# Nanobody variants against a Lactobacillus epimerase/dehydratase

The target is an NAD-dependent epimerase/dehydratase family protein from *Lactobacillus paragasseri*.

Target sequence: MRVLVIGGAGYIGSHAVRKLIEKGNDVVVLDSLYTGHRKAVDKKAKFYQGDIEDTNLVSKILRDENIDAVMHFAAY

Starting nanobody, numbered sequentially: QVQLQESGGGLVQPGGSLRLSCAASGSYFSILKMGWYRQDPGKGRELVALIIGEGLTFYAGSVKGRFTISRDNAKNTVYLEMSSLKPEDTAVYYCNANVLYDEDDIDSFWGQGTQVTVSS

Structure prediction before any mutation:
Amino acid sequence: MRVLVIGGAGYIGSHAVRKLIEKGNDVVVLDSLYTGHRKAVDKKAKFYQGDIEDTNLVSKILRDENIDAVMHFAAY
Amino acid sequence: QVQLQESGGGLVQPGGSLRLSCAASGSYFSILKMGWYRQDPGKGRELVALIIGEGLTFYAGSVKGRFTISRDNAKNTVYLEMSSLKPEDTAVYYCNANVLYDEDDIDSFWGQGTQVTVSS
Repeated sequence: MRVLVIGGAGYIGSHAVRKLIEKGNDVVVLDSLYTGHRKAVDKKAKFYQGDIEDTNLVSKILRDENIDAVMHFAAY
Repeated sequence: QVQLQESGGGLVQPGGSLRLSCAASGSYFSILKMGWYRQDPGKGRELVALIIGEGLTFYAGSVKGRFTISRDNAKNTVYLEMSSLKPEDTAVYYCNANVLYDEDDIDSFWGQGTQVTVSS
């Protein structure tokens, strides 16, 4: 599956990204980097910097990346 | 396993309204996302609307302002309220859910689809 991980540069989210990739999924990450770190994101994941509240960006990612599944990790 | 049951489709005149429902049942740890997709004959499925987390919503540009997605967490049911319907909205509408079984075991489930036809 192609999985969008919102908050995927955070502590919990980056582990989920790594595990999803290990299971053979394609991963796309969206993170504002408010508390997350770009270097925590597995290099095999495609990365977008942005906020979940940017609904135009999120809708574009969902369409353009052919996203099958969404995981959301809280930023706070 | 998760089962999704859609209802509420039908035939409606241009400018009319419909409300779609999708109830989720089965065994899971949590539901991460629920949403609606639609498919015209001979085309791929397109995202219509989805709802994630505590109620964050996203819409396709073609339906924004006309469609509203909502969720009743107590019933694990998602709704799509469609207004100002156009012939272009004619499609089979599919409910989708992303389900978490444990920390890293995610899956995606689809309903059987419900036909919406907008025609005079």

All structures and mutation effects here come from computation, and none has been measured experimentally.

## Binder positions 58, 59 and 32

F58M, in the nanobody's CDR2, ranks about level with the starting design, which remains the parent. Neither the aromatic ring nor the flexible methionine gives a reliable pose, so there are no contacts to compare.

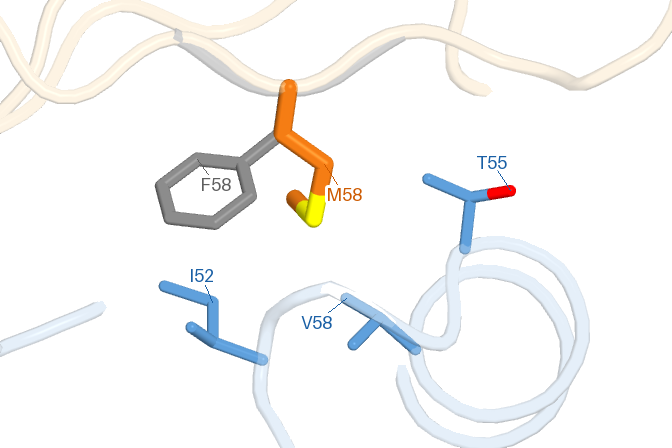
F58M near target Ile52, Thr55 and Val58, with the old binder overlaid on the new pose, the old side chain gray, the new one orange and target residues blue. In every panel, a dashed line is a polar contact in that particular model; a bond that most other predictions lack is treated as absent in the text.

F58Q/Y59V ranks worse. Two neighboring CDR2 aromatics give way to a polar amide and a small branched side chain. The pose is still uncertain, and neither mutation can be singled out.

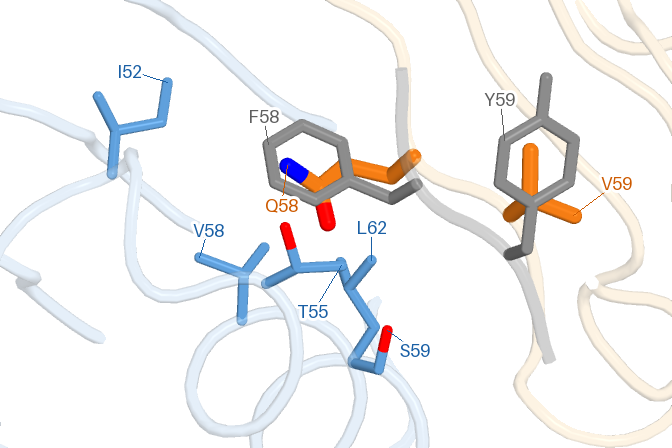
F58Q/Y59V with target Ile52, Thr55, Val58, Ser59 and Leu62.

L32T, in CDR1, is predicted to bind better and becomes the parent. The nanobody now takes a defined pose, with Thr32 hydrogen bonding to the backbone of target Val70, a strand residue. Threonine is shorter than leucine and carries a hydroxyl, which plausibly suits a close approach to polar backbone.

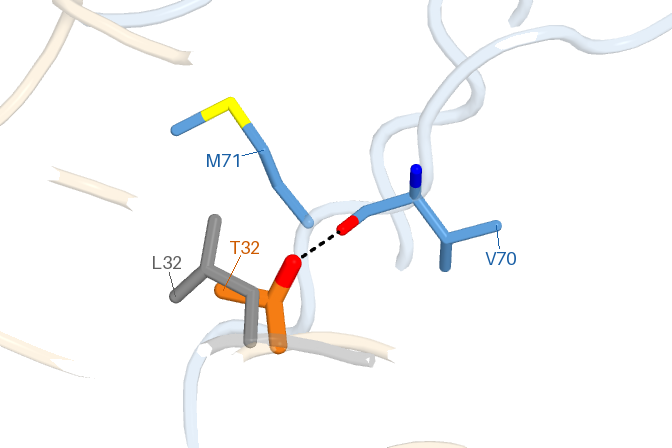
L32T beside target Val70 and Met71.

## CDR3 and CDR2 around the target's strands

D107P ranks far worse. Asp107, in CDR3, only grazes target Met1, yet with proline the model no longer settles on a pose. So slight a contact does not explain the loss, though proline may restrict a backbone shape the loop needs.

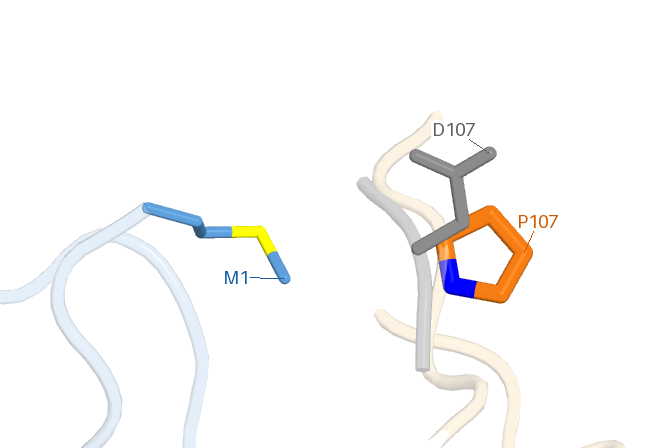
D107P near target Met1.

With L56F the ranking improves, and the mutation is kept. Leu56 in CDR2 rests against target Ile52. Phenylalanine retains that contact and also reaches target His72, so its broad ring probably covers this surface more fully.

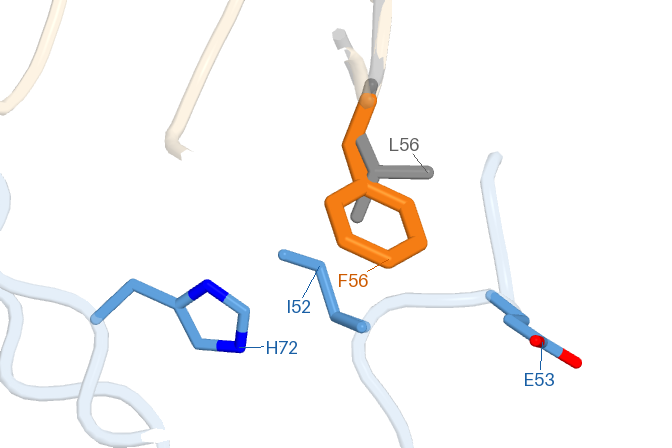
L56F with target Ile52, Glu53 and His72.

F58L/D104F is predicted to bind better, making it the new parent. In CDR3, Asp104 lay against target Lys19 and held Lys23 through a salt bridge and a backbone hydrogen bond. Phe104 trades those bonds for packing along the helix, on His15, Ala16, Lys19 and Lys23. Leu58 touches only target Thr55, whereas Phe58 also reached Val58 and Leu62.

Elsewhere, binder Thr32 and Leu100 gain target Met71, binder Ser108 bonds to the backbone of target Asp68, and binder Leu50 loses target Leu62. Wider helix coverage could explain the gain, but this variant does not separate the two mutations.

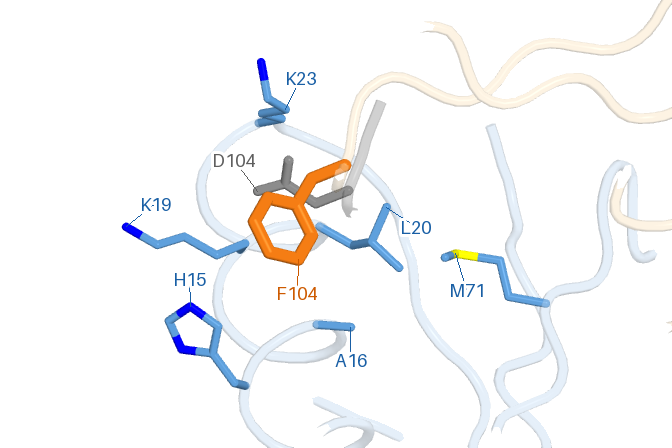
D104F among target His15, Ala16, Lys19, Leu20, Lys23 and Met71.

S108N leaves the ranking essentially unchanged and is not kept. The serine's hydrogen bond to the backbone of target Asp68 disappears, and asparagine merely brushes Met1 and Asp68. That CDR3 bond appears to contribute little.

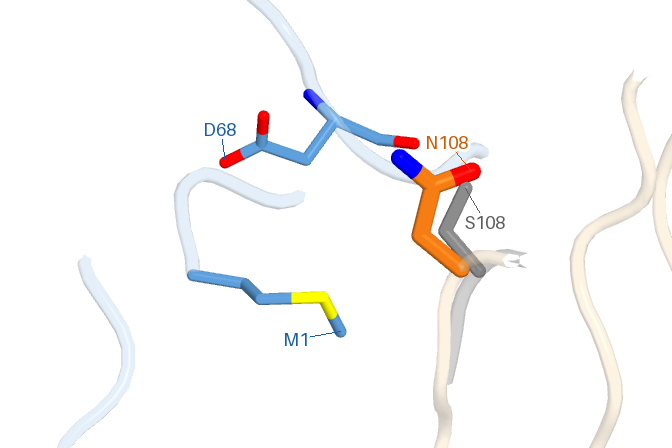
S108N near target Met1 and Asp68.

T32S/F56R ranks below the parent. Ser32 keeps the hydrogen bond to target Val70 but, lacking threonine's methyl group, loses Met71. Arg56 stays on target Ile52 and exchanges the His72 contact for a salt bridge with Glu53, while binder Leu58 gains target Val58. The new charge pair may not repay the lost packing, although either mutation could be responsible.

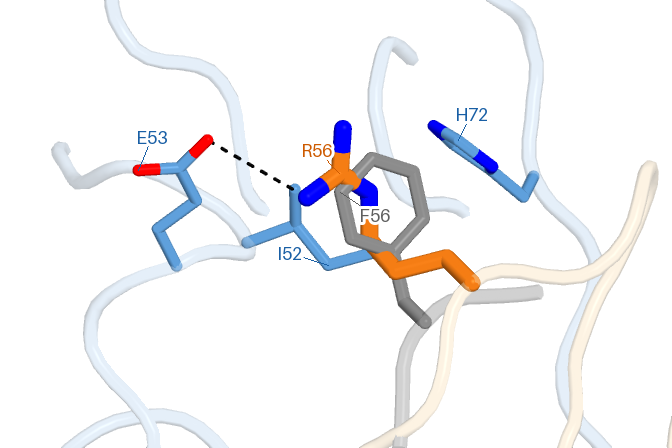
F56R with target Ile52, Glu53 and His72.

For S108Y, predicted binding is worse. Tyrosine lies against target Met1 and Asp68 in place of the serine's hydrogen bond, and binder Thr32 loses target Met71. Since asparagine gave up the same bond without penalty, the ring's bulk is the likelier cause.

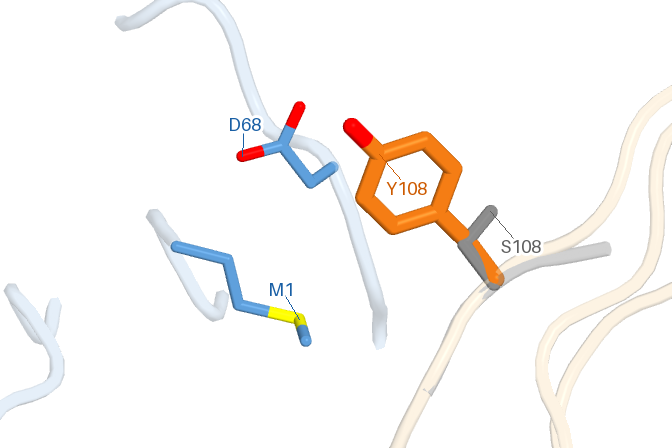
S108Y against target Met1 and Asp68.

L100Y ranks about the same, so the parent keeps leucine. Both side chains pack from CDR3 onto target Met71. Around them, binder Thr32 and Ile52 gain contacts with target His72, and binder Leu58 moves from target Thr55 to Val58. Binder Asn98 and Ser108, however, lose their bonds to the Asp68 backbone. The gains and losses seem to cancel.

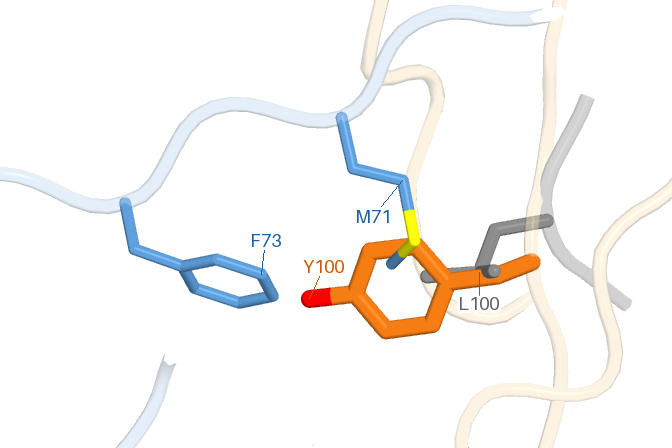
L100Y beside target Met71 and Phe73.

## CDR1 and the neighboring loops

S30W ranks better and is carried forward. Ser30 in CDR1 has no consistent partner, whereas tryptophan reaches target Phe73. Binder Leu58 also gains target Val58 and binder Ile106 gains target Leu20, while Ser108 loses its bond to Asp68. The large indole probably helps by covering an aromatic surface beyond serine's reach.

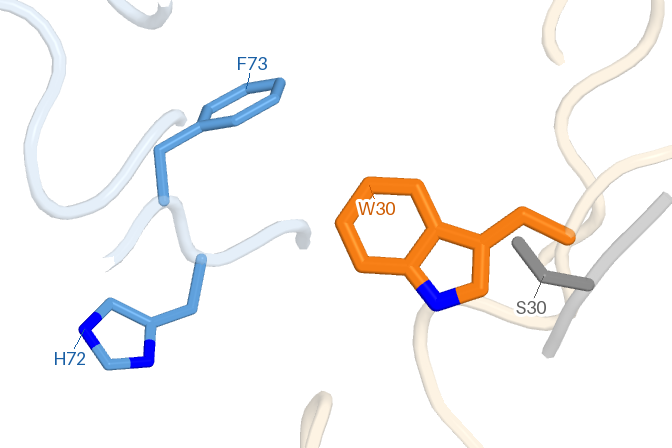
S30W with target His72 and Phe73.

F56M/D107M is predicted to bind far worse. Met56 contacts target Ile52, as Phe56 does in the current parent, and Met107 skims Met1 just as aspartate did. Binder Ile106 loses target Leu20. These small differences hardly account for so large a drop, and the two mutations are not separated.

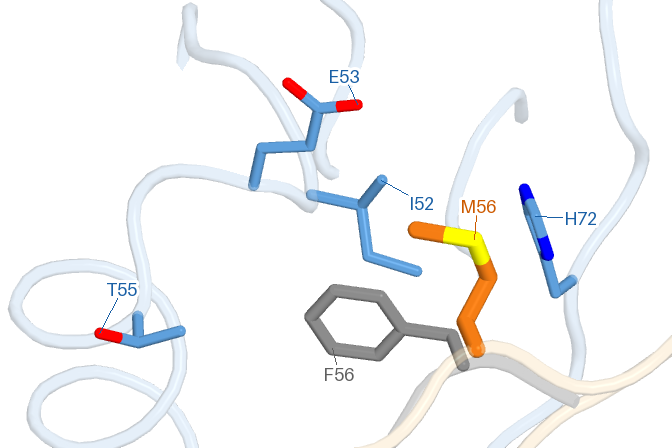
F56M near target Ile52, Glu53, Thr55 and His72.

D107L also ranks worse. Leucine makes no more of target Met1 than aspartate does, and binder Leu58 loses target Thr55. Every replacement of Asp107 has come with a decline, which suggests a role in loop shape or overall charge that its contacts do not reveal.

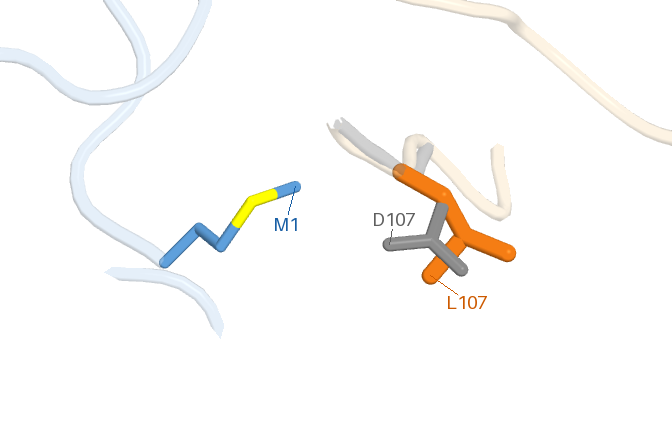
D107L near target Met1.

T32W falls far below the parent in rank. Threonine bonds to the backbone of target Val70 and packs on Met71, but with tryptophan no dependable pose remains. Leucine also left the pose undefined, so this site probably has room only for a small side chain.

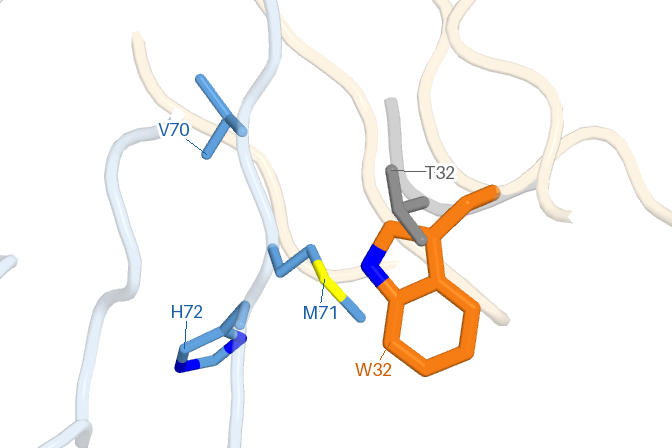
T32W with target Val70, Met71 and His72.

## The target's helical surfaces

F104D/I106V is predicted to bind far worse. Asp104 restores the salt bridge and backbone hydrogen bond to target Lys23 and still touches Lys19, but gives up His15 and Ala16. Ile106 in CDR3 fills a hydrophobic patch of target Met1, Val3, Leu20, Ala69 and Met71, of which valine keeps only Val3 and Met71. Binder Trp30 also loses target Phe73. New bonds from binder Thr32 and Ser108 to the backbones of target His72 and Asp68 evidently do not compensate.

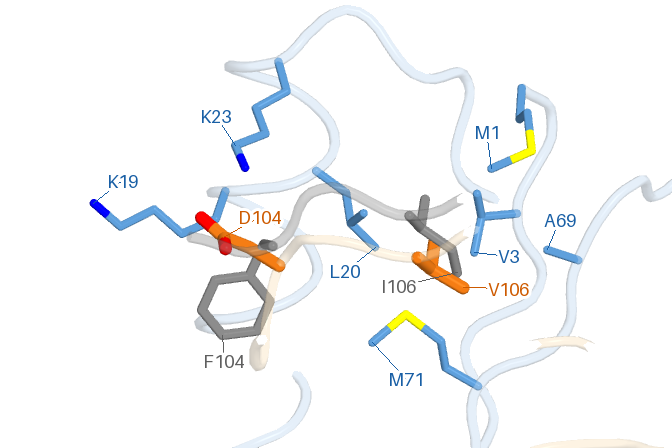
F104D/I106V with target Met1, Val3, Lys19, Leu20, Lys23, Ala69 and Met71.

I106V alone ranks about level with the parent and is not adopted. One carbon shorter, valine loses target Val3 and Ala69 but holds Met1, Leu20 and Met71. This tolerance points to F104D as the main cause of the preceding drop, and suggests that the helix is better served by a ring than by a salt bridge from this position.

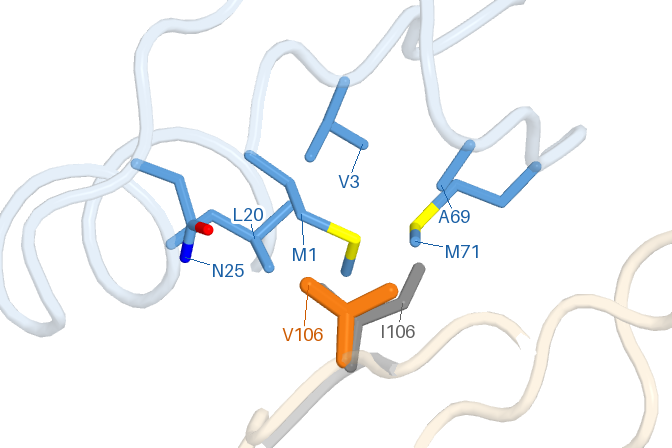
I106V among target Met1, Val3, Leu20, Asn25, Ala69 and Met71.

With L58D the design ranks far worse, and the pose shifts. Leucine sits on target Thr55 and Val58, while aspartate makes only glancing contact with Arg63. Binder Trp30, Thr32 and Lys33 lose their packing on target Phe73, Met71 and Val70, respectively. Binder Thr32, Lys33 and Ile52 instead meet target Ala69, Asp68 and Ile67. A carboxylate is probably too costly to bury against this largely nonpolar helix surface.

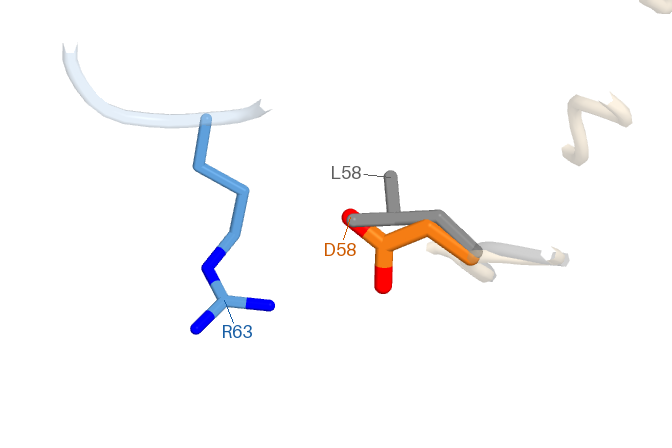
L58D near target Arg63, with the old binder overlaid on the new pose.

## What the target wants from a binder

The best design is S30W/L32T/L56F/F58L/D104F. It ranks far better than the starting nanobody and has a confidently predicted interface.

Its sequence: QVQLQESGGGLVQPGGSLRLSCAASGSYFWITKMGWYRQDPGKGRELVALIIGEGFTLYAGSVKGRFTISRDNAKNTVYLEMSSLKPEDTAVYYCNANVLYDEFDIDSFWGQGTQVTVSS

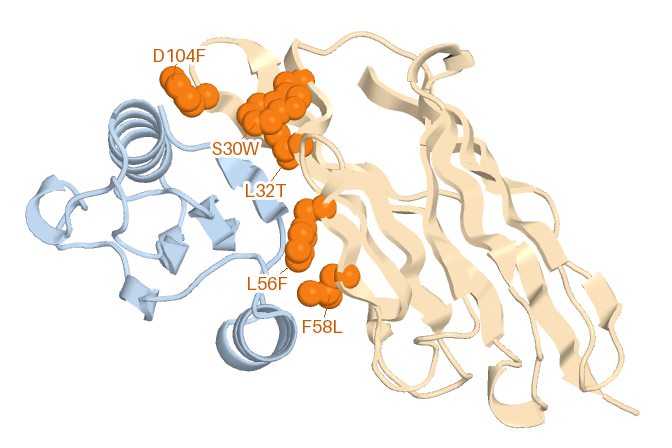
The whole complex, with the target pale blue, the binder pale orange and side chains that differ from the start shown as orange spheres.

The predictions favor a binder that hydrogen bonds to the target backbone around Val70 and surrounds those bonds with hydrophobic packing. At the center, binder position 32 suits a small polar residue, with threonine bonding to Val70 and touching Met71. Binder Asn98 bonds to the backbones of target Asp68 and Val70, and binder Lys33 and Ile52 pack on Val70.

Around this center, the models prefer aromatic side chains at three binder positions: Trp30 on target Phe73, Phe56 on target Ile52, and Phe104 on target His15, Ala16 and Lys19. Position 58 suits a nonpolar residue against target Thr55 and Val58. Position 106 accepts isoleucine or valine in the patch around target Leu20 and Met71, and position 100 accepts leucine or tyrosine. Binder Asp105, never varied, supplies a salt bridge to target Lys23.

The predictions argue against bulk at binder positions 32 and 108, aspartate at 58 or 104, and replacing Asp107, even though that residue makes almost no contact with the target.